The starting design was a nanobody modelled against a PIN domain nuclease from Rhodopirellula bahusiensis. Its long CDR3 made most of the contacts, while a neighbouring face of the nanobody cradled a target loop.

Target sequence: MQVLCDTNILVRLANPGDPKHDLTLNALARLSKDGHKRVLVPQCLYEYHVVVTRPVQDNGLGLSGTRAIADIDQLIAINHLMDDEPGIFQKWKSTVGQFKVIGKQAHDARLVAAMDHHGLTCLLTFNDKHFKRFTHLRIVTPDDVVNGGLSGKEK

Starting nanobody: QVQLVETGGGLVQAGGSLRLSCAASGRSISDLDVAWFRQAPGTEREFVALIVTKDNTAYADSVKGRFVISRDNDKNMAYLQMNSLKSEDTAIYYCGAIDDDDEDSSSSFYAGIYWGQGTQVTVSS

Residues are numbered sequentially along each chain, not by an antibody scheme. All structures and binding outcomes here are computed predictions, with nothing measured.

The binder's Ala35, Phe37, Phe47, Leu50 and Ile98 surrounded target Pro19, and binder Asp33 formed a salt bridge with the adjacent target Lys20. In CDR3, Asp100 paired with target Arg12 and Lys20, Phe109 lay against target Thr7, Glu47 and His107, and Tyr110 against target Val11, Arg12 and Val51. Each mutant was built from, and compared with, the best design so far, called the reference. Substitutions always name binder residues.

The first mutant, Ser107Tyr, replaced a CDR3 serine that only grazed target Arg54. Predicted binding was essentially unchanged, and the serine stayed. The tyrosine rested on target Lys104, and nearby backbone gained hydrogen bonds to target Arg54 and Asn59, while binder Ala111 lost its bond to target Arg12. The loop apparently rearranged its contacts without net benefit.

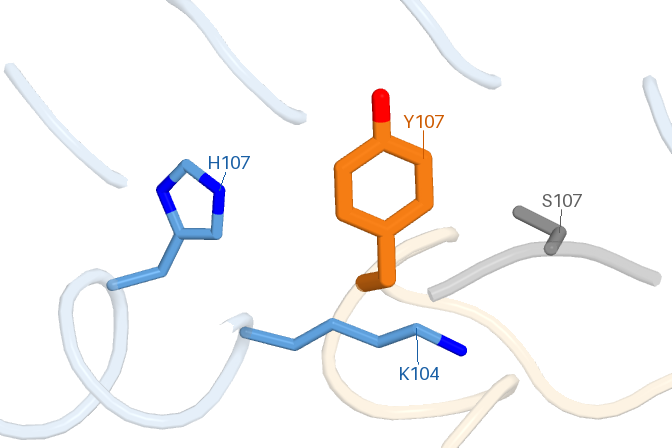
Ser107Tyr near target Lys104 and His107, with the old binder laid onto the new pose, the old side chain gray, the new one orange and target residues blue. These views use one predicted model apiece and draw its polar contacts as dashes; the description keeps to bonds found in a majority of the models.

Asp100Met changed the CDR3 aspartate that bridged target Arg12 and Lys20 and touched Phe126. It was predicted to diminish binding sharply and was discarded. The mutant could not be placed reliably, but a neutral methionine cannot form salt bridges, so it probably left the two positive side chains without their partner.

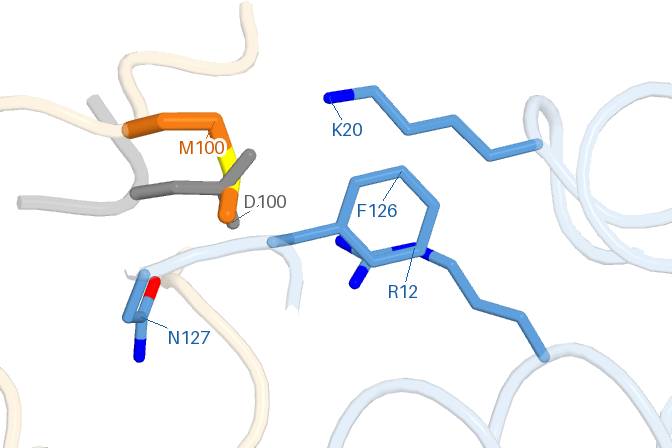
Asp100Met with target Arg12, Lys20, Phe126 and Asn127.

Asp102Pro + Glu103Tyr + Ser108Gly altered three lightly engaged CDR3 residues. On the target, Asp102 brushed His130, Glu103 brushed Lys104, Gln105 and His130, and Ser108 brushed Asn127. A large loss of binding was predicted, and none was kept. No dependable pose emerged. Proline restricts a backbone and glycine frees it, so the loop's shape may have suffered, though no single substitution could be blamed.

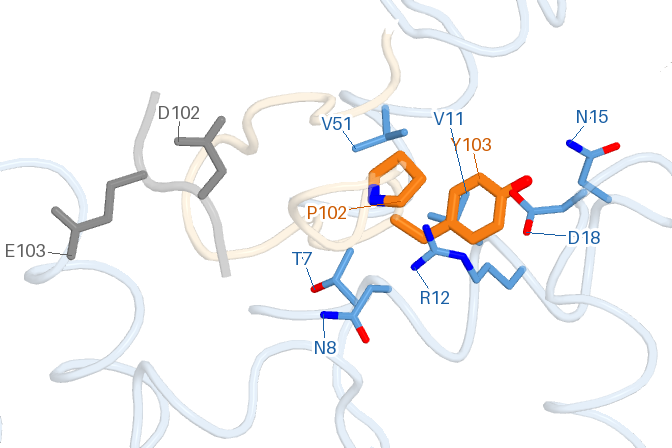
Glu103Tyr and Asp102Pro, with the mutant laid onto the earlier pose and target residues including Val11, Arg12, Asp18 and Val51.

Asp100Leu returned to the aspartate paired with target Arg12 and Lys20. This was predicted to diminish binding, and the aspartate remained. The pose was again uncertain. Leucine resembles aspartate in its branching but has no charge, which suggested that filling the space was not enough.

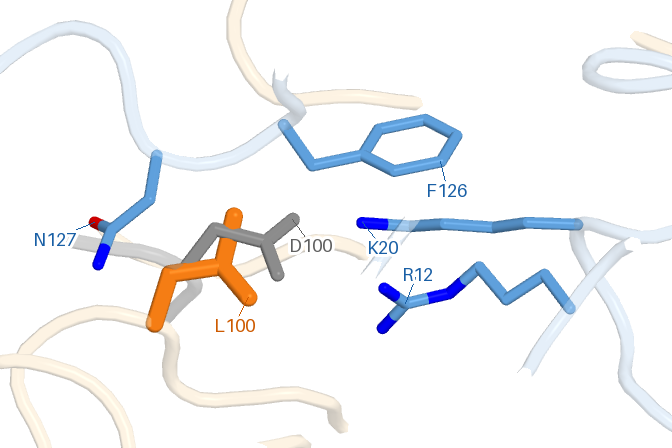
Asp100Leu with target Arg12, Lys20, Phe126 and Asn127.

Ser108Pro changed only the CDR3 serine at the edge of target Asn127. It was predicted to boost binding greatly and became the reference. The proline's backbone accepted a hydrogen bond from target Arg54. Binder Ser107 bonded to target Asn59, Phe109 reached target Val50 and Asp100 reached target Asn127, although the Ala35 contact with target Pro19 and the Ala111 bond to target Arg12 disappeared. Ser107Tyr had produced a similar Arg54 bond to no advantage, so the likelier explanation was that proline held the loop in a shape that fitted.

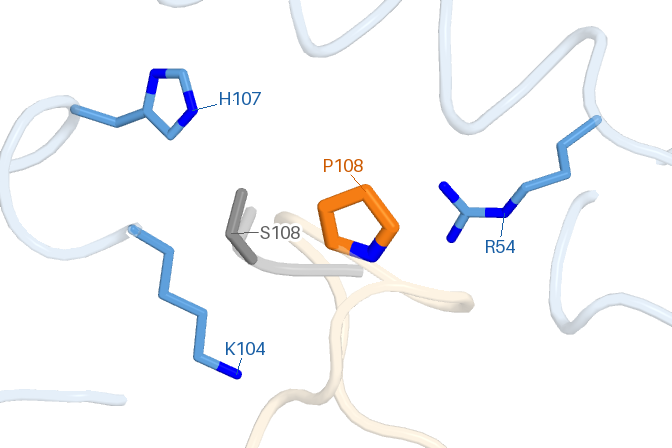
Ser108Pro with target Arg54, Lys104 and His107.

In Asp101Asn, the original CDR3 residue lay against target Asn127, Lys129 and His130 and hydrogen-bonded to the latter two, with its charge close to target Asp128. The substitution was predicted to boost binding and was carried forward. Asparagine kept the bonds to the Lys129 backbone and to His130, and binder Ile98 gained contact with target Lys20. The amide probably preserved the geometry while relieving repulsion from Asp128. Adjacent aspartates could thus have quite different electrostatic needs.

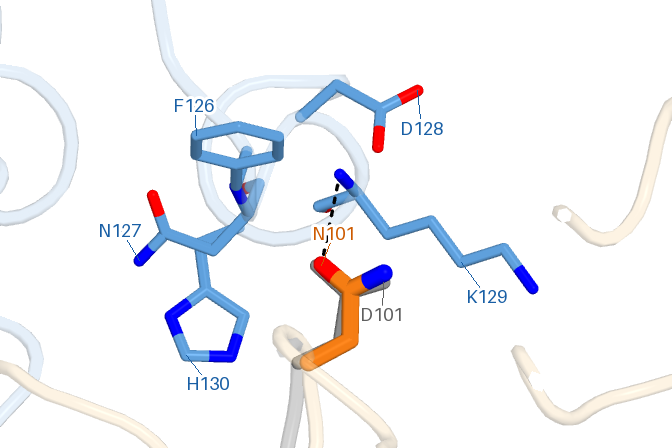
Asp101Asn beside the target stretch from Phe126 to His130.

Pro108Trp exchanged the proline whose backbone bonded to target Arg54. The prediction was for diminished binding, so proline stayed. Tryptophan leaned on target Lys104, but the Arg54 bond was gone, as were the bonds from binder Ser107 to target Arg54 and Asn59. Extra surface seemingly could not replace the backbone restraint.

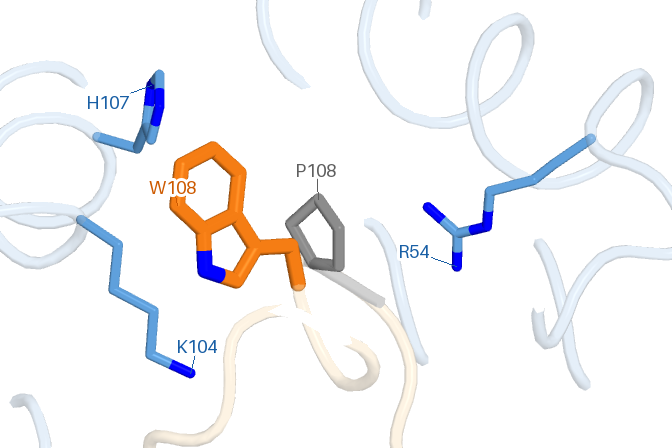
Pro108Trp with target Arg54, Lys104 and His107.

Asn56His + Asn101His + Glu103Val spanned two loops. In CDR2, Asn56 hydrogen-bonded to target Asp143 and Asn147; in CDR3, Asn101 bonded to target Lys129 and His130, and the Glu103 backbone to target Lys104. Together they were predicted to diminish binding severely, and all were dropped. His56 and Val103 kept their predecessors' bonds, whereas His101 traded its bonds for one to target Asp128. Binder Lys54 also shifted from target Asp143 to Asp128. A poor fit at position 101 was plausible, but it was not tested alone.

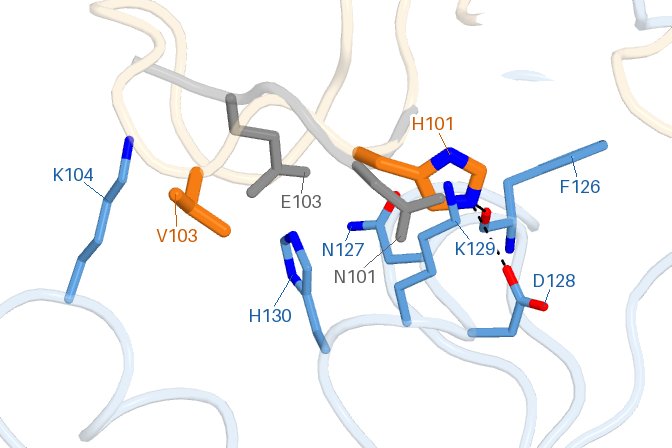
Asn101His and Glu103Val with target Lys104 and Phe126 to His130.

Ser106Asp added a charge at a CDR3 position with no consistent target contact. Predicted binding hardly moved, and the reference stood. The aspartate only skimmed target Asp58, probably staying too exposed to solvent for the like charges to matter.

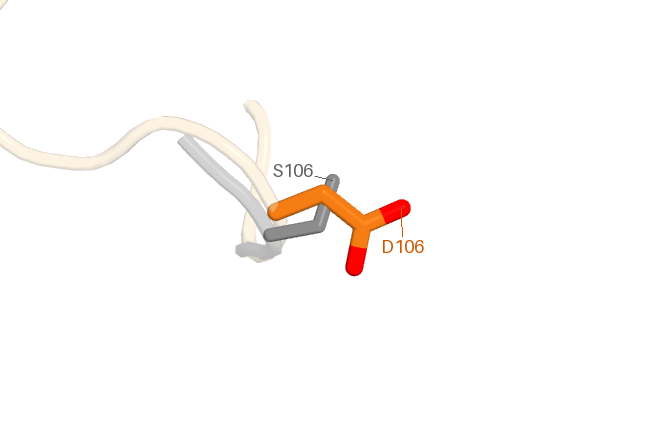
Ser106Asp, with no target residue near enough to be drawn.

Leu50Asn replaced the CDR2 leucine that pressed against target Pro19 and Lys20. Binding was predicted to fall steeply, and leucine was retained. With no trustworthy pose, the reason could only be inferred: a polar amide is a poor partner for a proline ring and the hydrocarbon stem of a lysine.

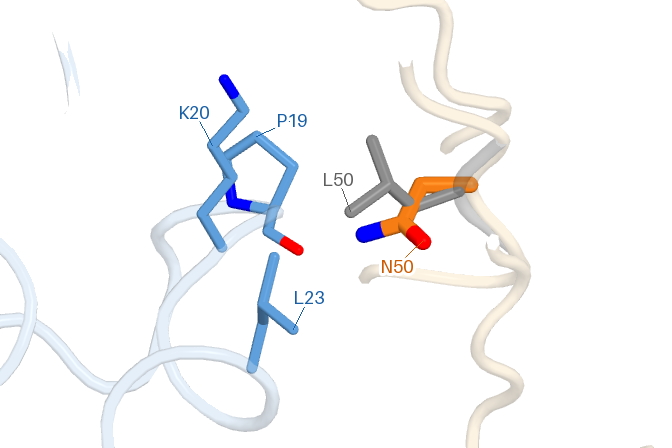
Leu50Asn, with the mutant laid onto the earlier pose, near target Pro19, Lys20 and Leu23.

Ala111Gly removed the methyl group from a CDR3 residue in only marginal contact with target Arg12 and Asn59. It was predicted to diminish binding markedly and was rejected. Glycine still grazed Asn59, but binder Tyr110 lost its bonds to target Asn15 and Asn59, and Ser107 its bond to Asn59. Alanine may have mattered by keeping its neighbours in position.

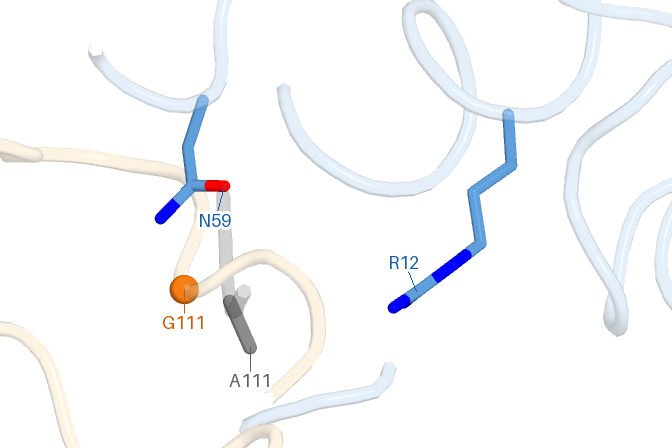
Ala111Gly with target Arg12 and Asn59.

Tyr110Phe took the hydroxyl from a CDR3 ring that contacted target Val11, Arg12, Asp18, Val51 and Asn59. The tyrosine hydrogen-bonded to target Asn15 and Asp18, and through its backbone to Asn59. The prediction showed little difference in binding, and tyrosine stayed. Phenylalanine lost the Asn15 and Asp18 bonds but kept the backbone bond and sat against target Asn8, Val11, Arg12 and Val51. The ring appeared to matter more than its hydroxyl.

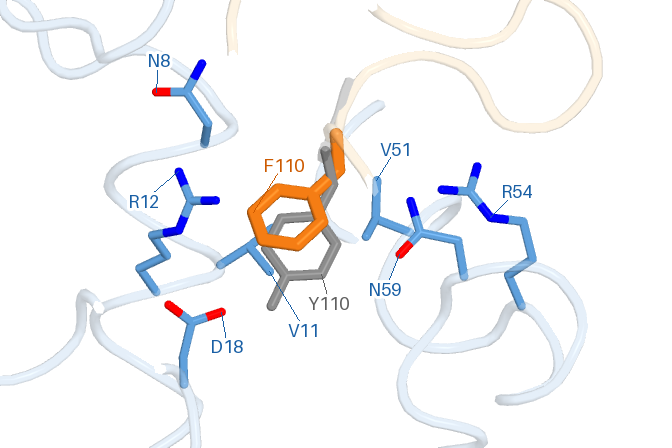
Tyr110Phe among target Asn8, Val11, Arg12, Asp18, Val51, Arg54 and Asn59.

Ala111Asn put a larger, polar residue where alanine lightly touched target Arg12 and Asn59. Diminished binding was predicted, leaving the reference as it was. Asparagine made the same faint contacts, while binder Ser107 lost its bonds to target Arg54 and Asn59, and Tyr110 its bond to target Asn15. Since both a smaller and a larger residue disturbed the neighbours, alanine's size and backbone preference probably suited this bend.

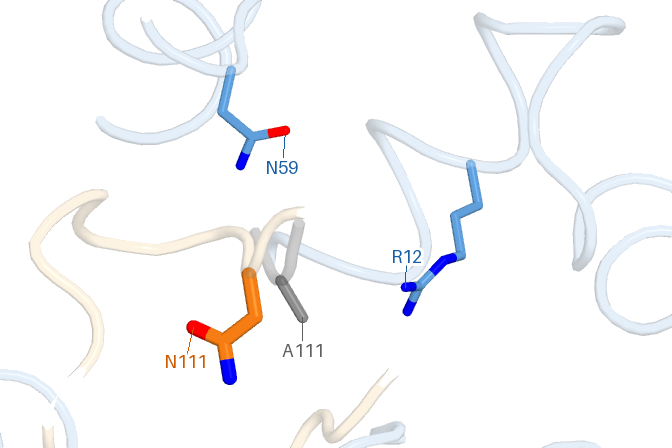
Ala111Asn with target Arg12 and Asn59.

Asp100Glu lengthened the acid that bridged target Arg12 and Lys20 and touched Phe126 and Asn127. It left predicted binding about level and was not adopted. Glutamate kept the salt bridges and the Phe126 contact. Alongside methionine and leucine, it indicated that negative charge counted for more here than exact length.

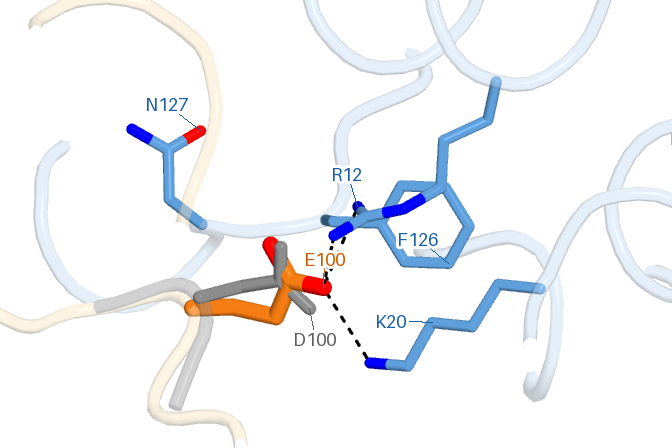
Asp100Glu with target Arg12, Lys20, Phe126 and Asn127.

Val52Thr + Asn56Phe + Asp102Val combined two CDR2 substitutions with one in CDR3. Val52 just reached target Leu23 and Asp143, Asn56 bonded to target Asp143 and Asn147, and Asp102 had no lasting contact. The combination was predicted to boost binding and became the reference. Thr52 now hydrogen-bonded to Asp143, Phe56 rested on Leu23, and Val102 remained out of contact. Threonine may have taken over the polar role while phenylalanine added hydrophobic contact, but their contributions could not be separated. The gain came despite binder Asp33 nearing target Asp143 and the loss of the Ser107 bonds and the Tyr110 bond to target Asn15, so those bonds alone were unlikely to explain the earlier declines.

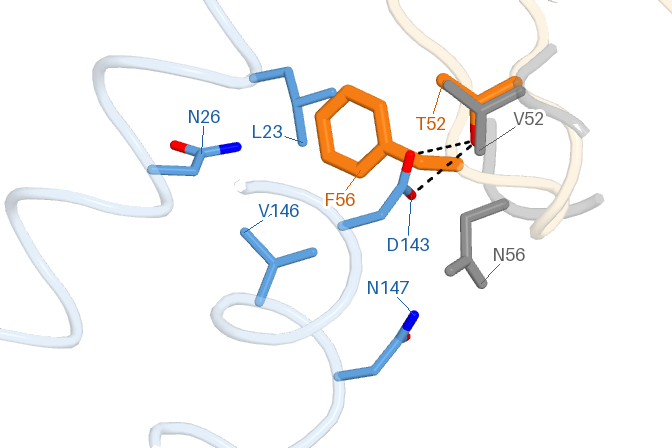
Asn56Phe and Val52Thr with target Leu23, Asn26, Asp143, Val146 and Asn147.

This last mutant, carrying Val52Thr + Asn56Phe + Asp101Asn + Asp102Val + Ser108Pro, was the best overall. Its interface was modelled with confidence, and it was predicted to bind far better than the starting design.

Final nanobody: QVQLVETGGGLVQAGGSLRLSCAASGRSISDLDVAWFRQAPGTEREFVALITTKDFTAYADSVKGRFVISRDNDKNMAYLQMNSLKSEDTAIYYCGAIDDNVEDSSSPFYAGIYWGQGTQVTVSS

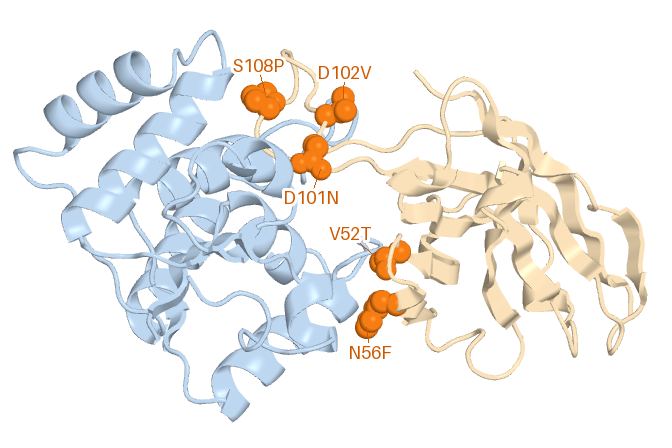
The final complex, with the target pale blue, the binder pale orange and the side chains that differ from the start as orange spheres.

The predictions favored a binder that met target Pro19 and Lys20 with hydrophobic side chains, notably Leu50, supported by Phe37, Phe47 and Ile98. They favored an acid at binder position 100 for target Arg12 and Lys20, and a neutral amide at 101 beside target Asp128. Aromatic rings at binder 109 and 110 covered the patch around target Val11, Val50 and Val51, apparently held in place by Pro108 and Ala111. Binder Thr52 and Phe56 suited target Asp143 and Leu23, at least as part of their combination, while the substitutions tried at 106 and 107 made little difference. The changes to avoid were a hydrophobic residue at 100, a polar amide at 50, tryptophan in place of Pro108, and shrinking or enlarging Ala111.